Client: The target is an HpcH/HpaI aldolase family protein from Bacillales.

Target sequence: MGYDLLDVFRDDSPVPIVRVSYDPSSIQKALDRGALGIQVPMVNRKEDAERAVEMAKFPPLGTRGAAYSHRAARFGTVKGKAFLDQSDEHILVIPHIETMEAATIFKEIMDVDGIDLAFLGTTDLLVNMNYKEEGPKHPEVQKVVDGLYEIARENHYKIGTVAGDAESAQKAFDKGADYVGIIAVSVMLKAFKDVREESQKKLGEKV

Starting binder: SLHLIMASAYVNVSDKAFDLAFELMMVGAEIFIAEDKGEDTTELEKRFNELLAELVEQLEKDGLDAEAEIQYFFN

Backbone model:
């Protein structure tokens, strides 16, 4: 029995997870720059999950390009090399579940060796289900989401989702989420608007 | 159970913009954690705003619509 990577992180320490494109260079860039996990879109079949794991791991476990690692060139010290040697054991590979196709075969995806947890992309899922106008609270969207949580509970799969504040995060944890993405769009957009307004004030004050 | 606090970012920008966005995500996560603990966030918020301003400037220097990229980047 292997040691679960999630057991080595304390609850109050952030784990840097990066959402990537479904390709080797996007995955390599994120991991080489310090991501401890990747959220991988376009996983709709078991084979997609298998390839995502292959792209994220160094040989012999996968095909991640060690020769192209900027980290190895920059961290040719003992610390940098030790981190590279441990990368395959500590990297979370997290498929987005964002289509009905993926949801239908959720167990097959999660049973792939090297898949650690799933991210529920409810916004993209509802668009895939043709409920864009109705939104995330549509009963059929909620039924699918609830079903995924039930499957995860029954099979001890881990689930992540996004929340915009502590209350929403607690509700997600109460429902069964194992991690919650902190950086919600609303928080970032509010901060962006504040910076833009300050810049516009300074511009308007110029002589 | 284990509760992970994470930041999310896309990698499809210039290397400099990516590095700024990555640091911004980590500081944002630290703010959420500090707020949850009832700790003072003044210095973290100052750093967050400085990084955000640098990211906006870098994205515009790269010829991108900064608001659109930030919305896409953190959505």
């Amino acid at each position: 029995m292997g040691y679960d990577l999630l057991d080595v992180f304390r609850d109050d320490s952030p784990v840097p997870i990066v959402r990537v494109s479904y390709d080797p260079s996007s995955i390599q860039k994120a991991l080489d720059r310090g991501a401890l996990g990747i959220q991988v879109p376009m996983v709709n079949r078991k084979e997609d999950a298998e390839r995502a794991v292959e792209m994220a791991k160094f040989p012999p476990l996968g095909t991640r390009g060690a020769a192209y690692s900027h980290r190895a060139a920059r961290f040719g010290t003992v610390k940098g090399k030790a981190f590279l040697d441990q990368s395959d054991e500590h990297i979370l590979v997290i498929p987005h579940i964002e289509t009905m196709e993926a949801a239908t075969i959720f167990k097959e995806i999660m049973d792939v060796d090297g898949i650690d947890l799933a991210f529920l992309g409810t916004t993209d899922l509802l668009v895939n289900m043709n409920y864009k106008e109705e939104g995330p609270k549509h009963p059929e969207v909620q039924k699918v989401v609830d079903g995924l949580y039930e499957i995860a509970r029954e099979n001890h799969y881990k689930i992540g989702t996004v929340a915009g504040d502590a209350e929403s995060a607690q509700k997600a944890f109460d429902k069964g989420a194992d991690y919650v993405g902190i950086i919600a769009v609303s928080v970032m957009l509010k901060a962006f608007k504040d910076v833009r307004e300050e810049s516009q004030k300074k511009l308007g004050e110029k002589v | 159970s284990l509760h992970l606090i994470m930041a999310s970012a896309y990698v499809n920008v210039s290397d400099k913009a990516f590095d700024l966005a990555f640091e911004l995500m980590m500081v944002g996560a630290e703010i959420f954690i500090a707020e949850d603990k009832g700790e003072d966030t003044t210095e973290l918020e100052k750093r967050f705003n400085e990084l955000l301003a640098e990211l906006v400037e870098q994205l515009e220097k790269d010829g991108l619509d900064a608001e659109a990229e930030i919305q896409y980047f953190f959505n």

Consultant: All structures and binding changes here are computed predictions, unconfirmed by measurement.

Client: Binder Leu4 touches target Leu6, Val15 and Tyr179, and binder Phe18 touches target Lys29 and Arg33. Do phenylalanine in place of Leu4 and valine in place of Phe18 make a stronger partner?

Consultant: No, a weaker one is predicted. This mutant cannot be placed reliably, so contacts offer no explanation.

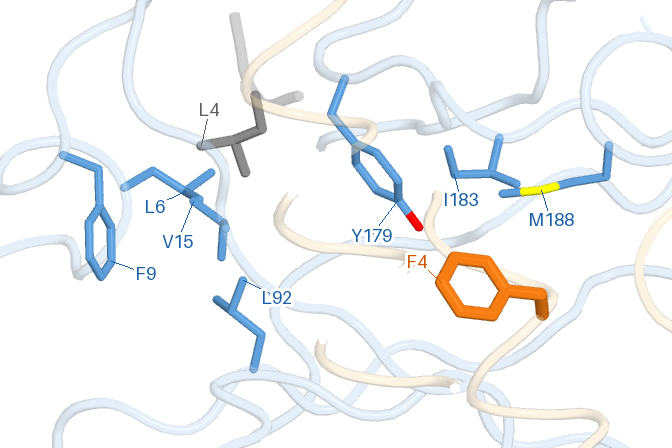
Phenylalanine (orange) in place of Leu4 (gray), overlaid on the earlier pose near target Leu6, Val15 and Tyr179 (blue). In every panel, a dashed line is a polar contact in that particular model; the text follows the consensus of the predictions, so the two can differ.

Client: Binder Asn12 has no steady contact, and Asn75 grazes target Arg19 and Val185. Are serine in place of Asn12 and phenylalanine in place of Asn75 affinity-enhancing or affinity-reducing?

Consultant: Expected to be neither, with a pose too uncertain to interpret. The starting design stays.

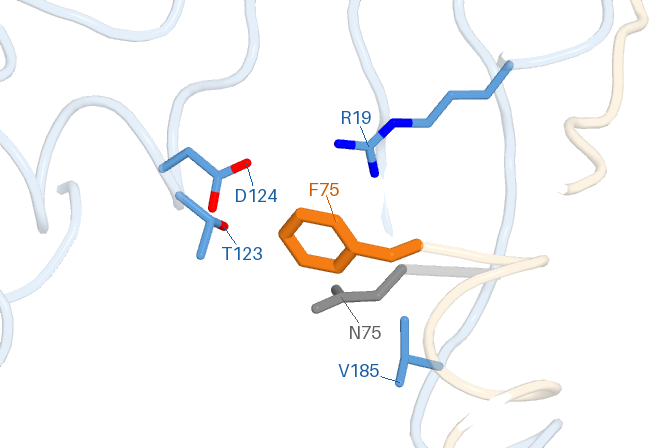
Phenylalanine in place of Asn75, near target Arg19 and Val185.

Client: Binder Leu4 still meets target Leu6, Val15 and Tyr179, and binder Phe74 meets target Ile183 and Met188. Do valine in place of Leu4 and histidine in place of Phe74 make the binder stick better?

Consultant: No, predicted binding stays roughly level. Valine keeps only target Tyr179, while histidine finds target Val185 and Leu189, perhaps offsetting the losses.

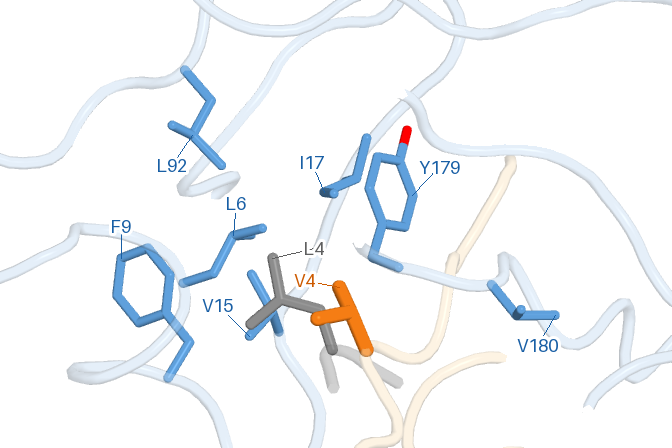
Valine in place of Leu4, near target Leu6, Val15 and Tyr179.

Client: Ser8, on the binder's strand, brushes target Ile17 and Arg19. Does methionine in its place bring stronger binding?

Consultant: Yes, stronger binding is predicted, and it carries forward. The pose shifts, and Met8 forms backbone hydrogen bonds with both residues. Better strand pairing probably outweighs the contacts lost with target Lys29 and Pro14.

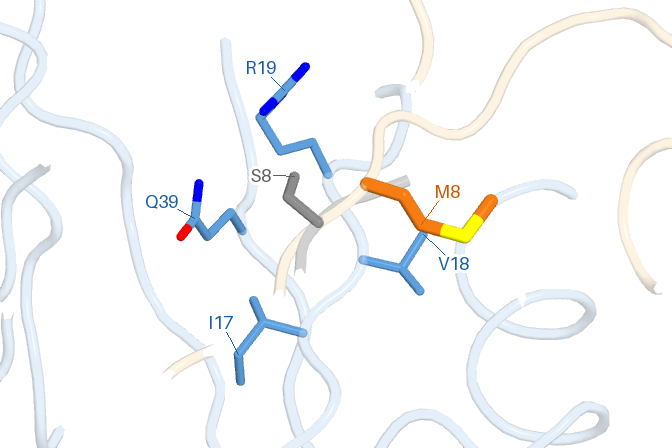
Methionine in place of Ser8, near target Ile17, Val18 and Arg19.

Client: Binder Ala9 rests against target Arg19. Is valine in its place beneficial, detrimental or neutral?

Consultant: Neutral, as modelled. Valine only skims target Val18 and Arg19, so its bulk seems to add little.

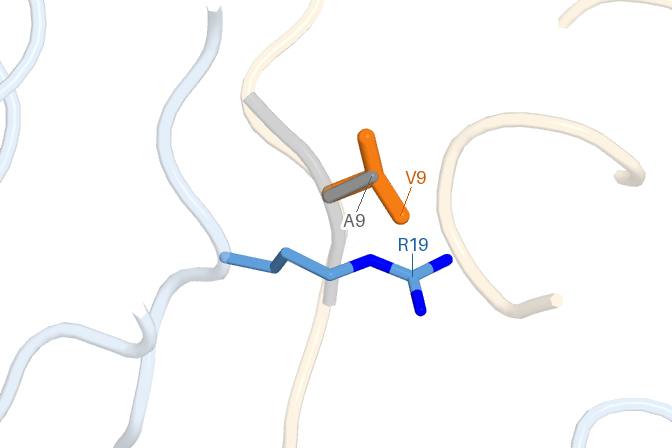
Valine in place of Ala9, beside target Arg19.

Client: Binder Ala7 touches target Ile17. Does valine in its place give a stronger partner than the best design so far?

Consultant: Yes, a far stronger one is predicted, and it is kept. Valine touches target Ile17 and Gln39, and binder His3 and Tyr10 gain contacts. Its branched side chain suits a strand and probably fills spare room.

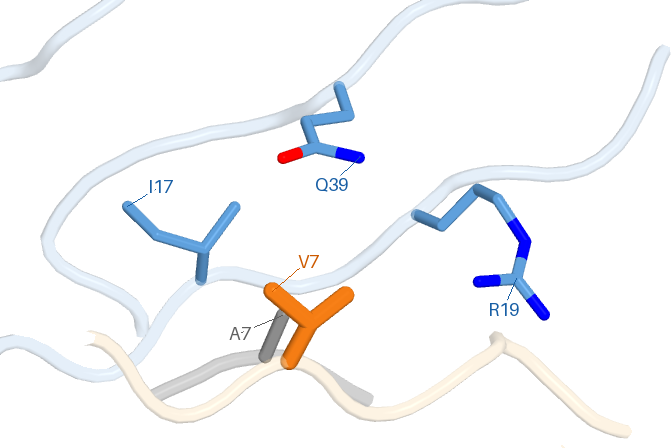
Valine in place of Ala7, near target Ile17 and Gln39.

Client: Binder Asp19 forms salt bridges with target Arg33 and Arg71, and binder Ala66 grazes target Arg196. Do glutamate in place of Asp19 and aspartate in place of Ala66 enhance or reduce affinity?

Consultant: They are expected to reduce it greatly. Longer glutamate might disturb those bridges, but there is no reliable pose, and neither substitution can be singled out.

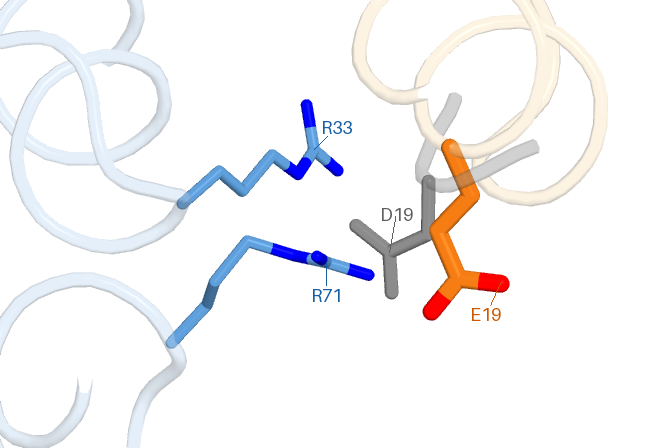
Glutamate in place of Asp19, near target Arg33 and Arg71.

Client: Met26, in the binder's first helix, lies against target Pro14 and Pro16. Does proline in its place improve binding?

Consultant: No, predicted binding is far worse. Proline keeps only target Pro14, the pose shifts, and backbone bonds to target Val15 disappear. Lacking a backbone amide hydrogen, proline probably distorts the helix.

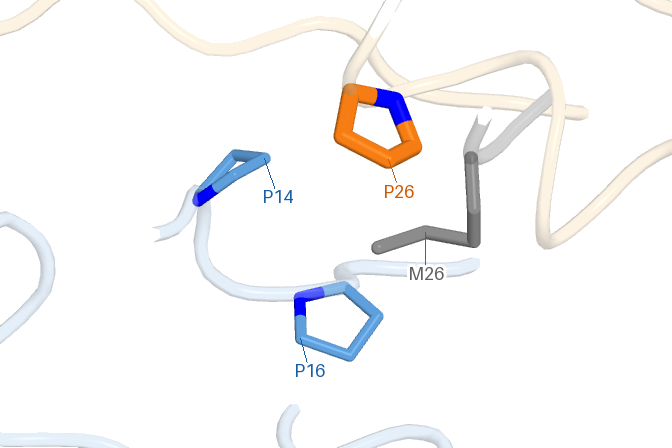
Proline in place of Met26, near target Pro14 and Pro16.

Client: Binder His3 contacts target Leu6, Phe9 and Arg10, and binder Ala29 touches target Pro14. Do arginine in place of His3 and glycine in place of Ala29 strengthen binding?

Consultant: Yes, computed binding strengthens, and both carry forward. Arginine touches target Asp11 and Val15 and hydrogen-bonds to Ser13, while glycine scarcely reaches Pro14. The new bonds may help, though the substitutions' effects cannot be separated.

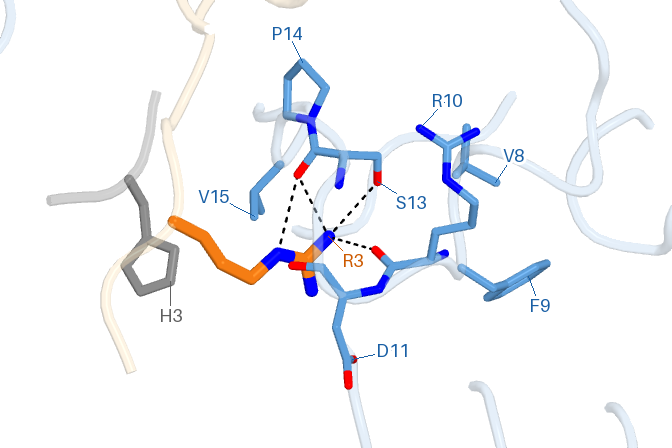
Arginine in place of His3, near target Asp11, Ser13 and Val15.

Client: Val56, in the binder's second helix, touches target Phe192. Is isoleucine in its place beneficial, detrimental or neutral?

Consultant: Neutral, by prediction. Isoleucine also reaches target Val195, but binder Phe22 loses target Arg71, possibly an even trade.

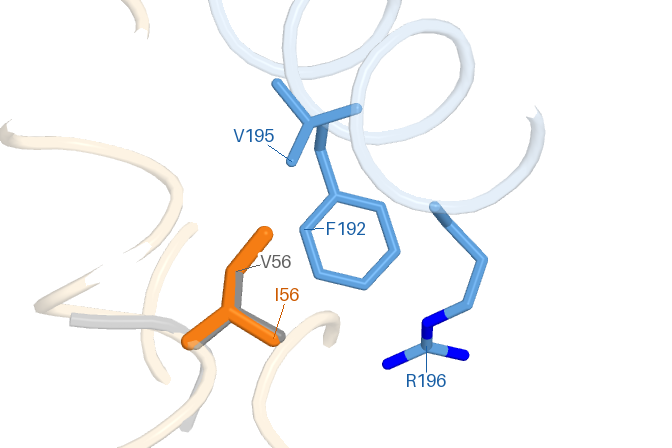
Isoleucine in place of Val56, near target Phe192 and Val195.

Client: Binder Ala9 now grazes target Val18 and Arg19, while binder Phe48 and Glu67 touch target Met188 and Phe192, respectively. Do serine in place of Ala9, histidine in place of Phe48 and alanine in place of Glu67 make a stronger partner?

Consultant: No, an equivalent one is predicted. Serine and histidine keep the old contacts, while alanine only brushes target Phe192 and Arg196, suggesting these positions tolerate change.

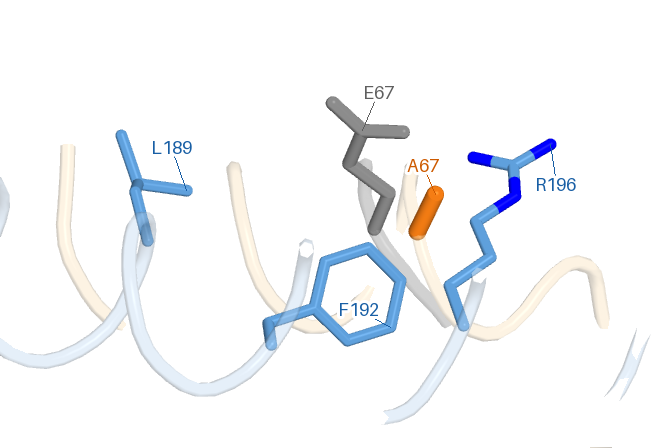
Alanine in place of Glu67, near target Phe192 and Arg196.

Client: Binder Ile33 sits against target Pro14. Is aspartate in its place affinity-enhancing or affinity-reducing?

Consultant: Expected to be reducing. Aspartate makes no steady contact, and the shifted binder loses some packing against target Ala191 and Phe192. A charge probably suits the nonpolar proline ring poorly.

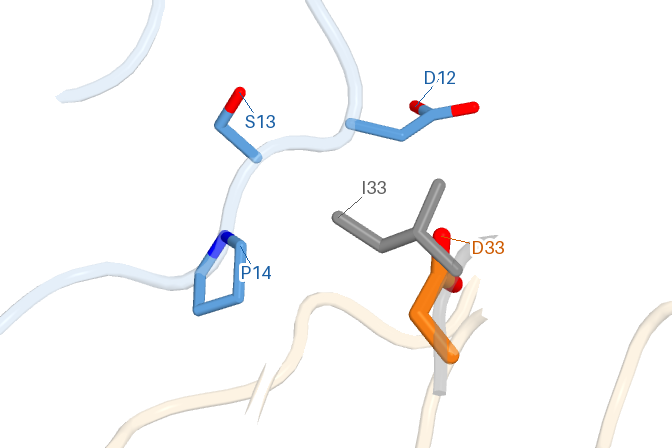
Aspartate in place of Ile33, near target Asp12 and Pro14.

Client: Binder Leu2, Glu23 and Gly28 have no steady contacts. Does the binder stick better with proline in place of Leu2, aspartate in place of Glu23 and phenylalanine in place of Gly28?

Consultant: Yes, predicted binding improves, making this mutant the best design so far. Proline touches target Phe173, aspartate forms a salt bridge with target Arg71, and phenylalanine covers target Ala184, Val187 and Met188. Any of these could contribute.

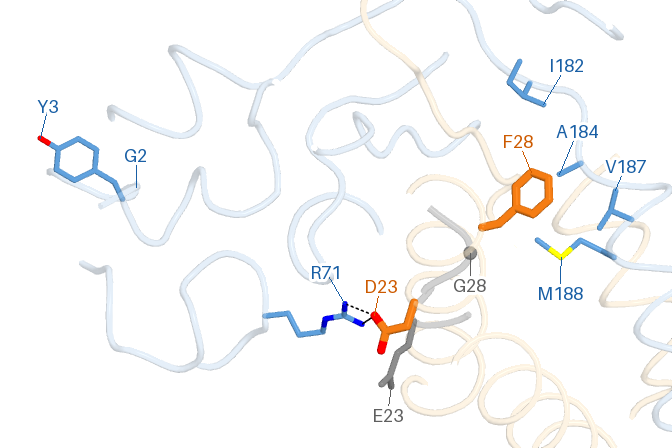
Phenylalanine in place of Gly28 and aspartate in place of Glu23, with target Arg71, Ala184, Val187 and Met188.

Client: Binder Met8 pairs with the backbone of target Ile17 and Arg19 and touches Val18. Does phenylalanine in its place bring stronger binding?

Consultant: No, modelled binding weakens sharply. Those contacts all persist, so they do not explain the drop. A rigid ring may fit less well than flexible methionine.

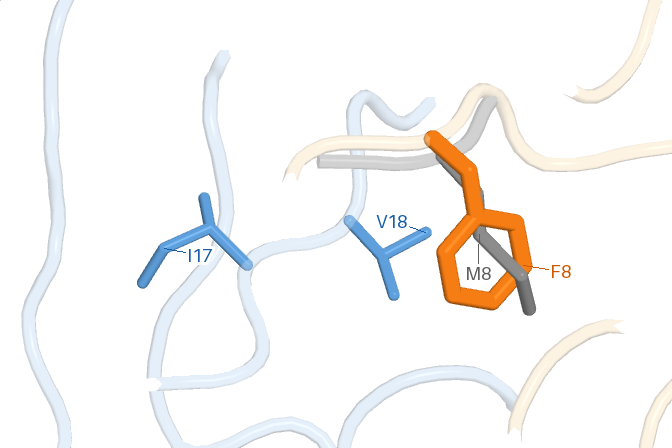
Phenylalanine in place of Met8, near target Ile17 and Val18.

Client: Binder Asp19 bridges target Arg33 and Arg71; binder Phe22 touches target Pro16, Gly34, Ala35 and Arg71; binder Phe74 touches target Val185 and Met188. How would you label tyrosine in place of Asp19, glutamine in place of Phe22 and glycine in place of Phe74?

Consultant: Detrimental, by prediction. Tyrosine and glutamine both contact those arginines, and glycine bonds to the backbone of target Val185. The new hydrogen bonds probably cannot repay the lost salt bridges and nonpolar packing.

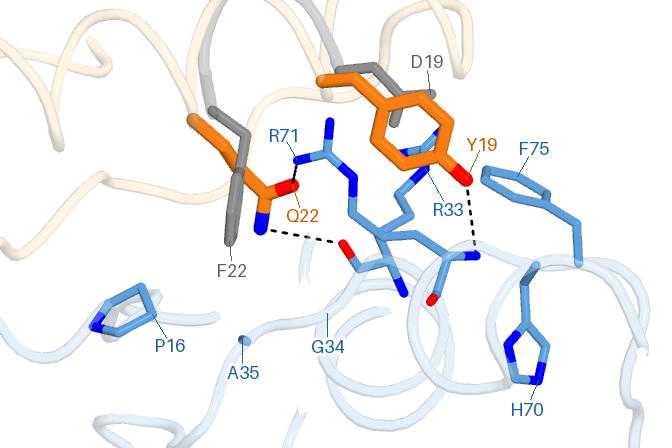
Glutamine in place of Phe22 and tyrosine in place of Asp19, near target Pro16, Arg33 and Arg71.

Client: Binder Ala53 just reaches target Val195. Does tryptophan in its place make a stronger partner?

Consultant: No, an equivalent one is expected. Tryptophan lies against Val195, but that extra packing apparently adds little.

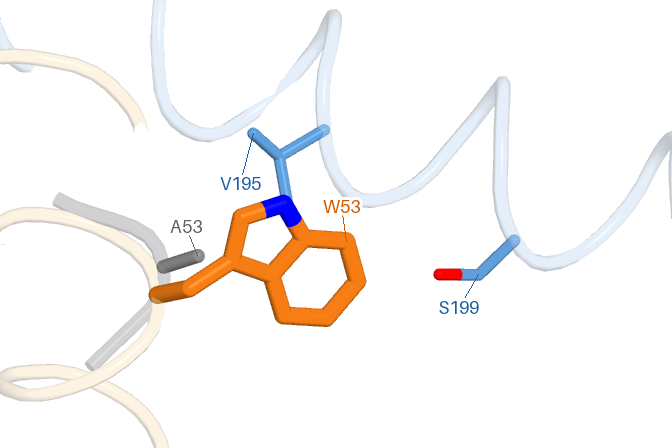
Tryptophan in place of Ala53, near target Val195 and Ser199.

Client: Binder Glu30 grazes target Pro14. Does arginine in its place enhance or reduce affinity?

Consultant: Neither is expected. Arginine settles against Pro14, but the binder's strand loses backbone bonds to target Val180, perhaps cancelling any gain.

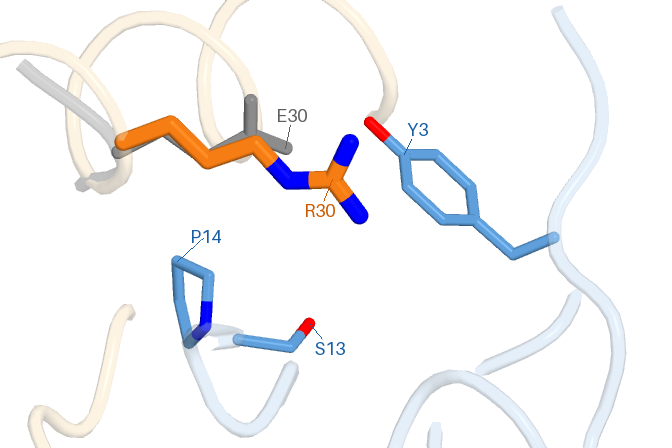
Arginine in place of Glu30, near target Tyr3 and Pro14.

Client: Binder Ile5 touches target Val15, Ile17, Phe119, Tyr179 and Val180, and pairs with Val180's backbone. Does threonine in its place improve binding?

Consultant: Yes, predicted binding improves, and threonine is kept. It loses packing against target Phe119 and Val180 but retains the pairing and adds hydrogen bonds to the backbone of target Gly181 and Ile182. It probably helps by combining a strand-friendly branched shape with a hydroxyl.

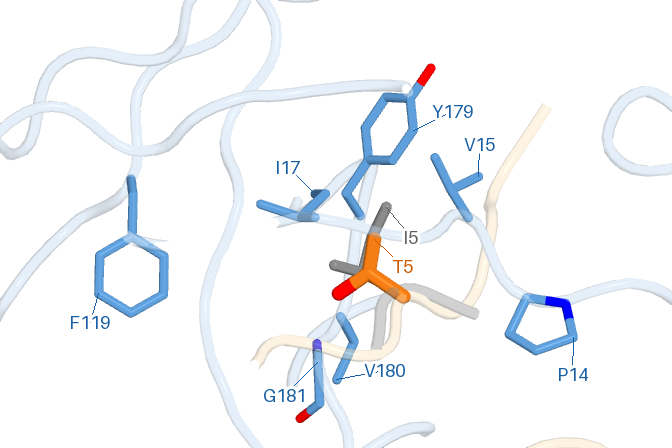
Threonine in place of Ile5, near target Val15, Ile17, Val180 and Gly181.

Client: Which design is best overall?

Consultant: That threonine mutant, predicted to bind far better than the start: SPRLTMVMAYVNVSDKAFDLAFDLMMVFGEIFIAEDKGEDTTELEKRFNELLAELVEQLEKDGLDAEAEIQYFFN

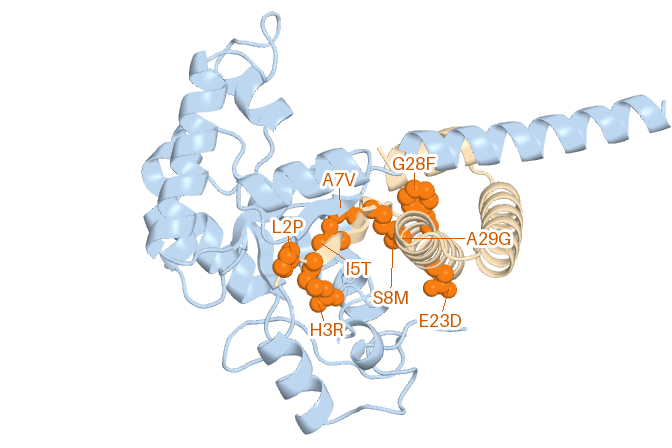
The final complex, with the target pale blue, the binder pale orange and substituted side chains as orange spheres.

Client: What does this target want from a binder?

Consultant: The predictions favor a binder strand that pairs with the backbone of target Val15, Ile17 and Arg19, and also Val180 and Ile182. It does best with threonine at position 5, flexible methionine at 8 and especially valine at 7. Binder Pro2 and Arg3 add contacts, though each arrives with other substitutions.

In the binder's first helix, they favor acidic residues at 15, 19 and 23 facing target Lys29, Arg33 and Arg71, and nonpolar ones at 22, 26 and 33 over target Pro14 and Pro16. Binder Phe28 and the later helices cover the nonpolar surface around target Met188 and Phe192, where extra bulk at binder 53 or 56 brings no predicted gain.

They disfavor phenylalanine at binder position 8, proline at 26 and aspartate at 33. Both mutants that replace binder Asp19 also fare worse, though neither isolates it.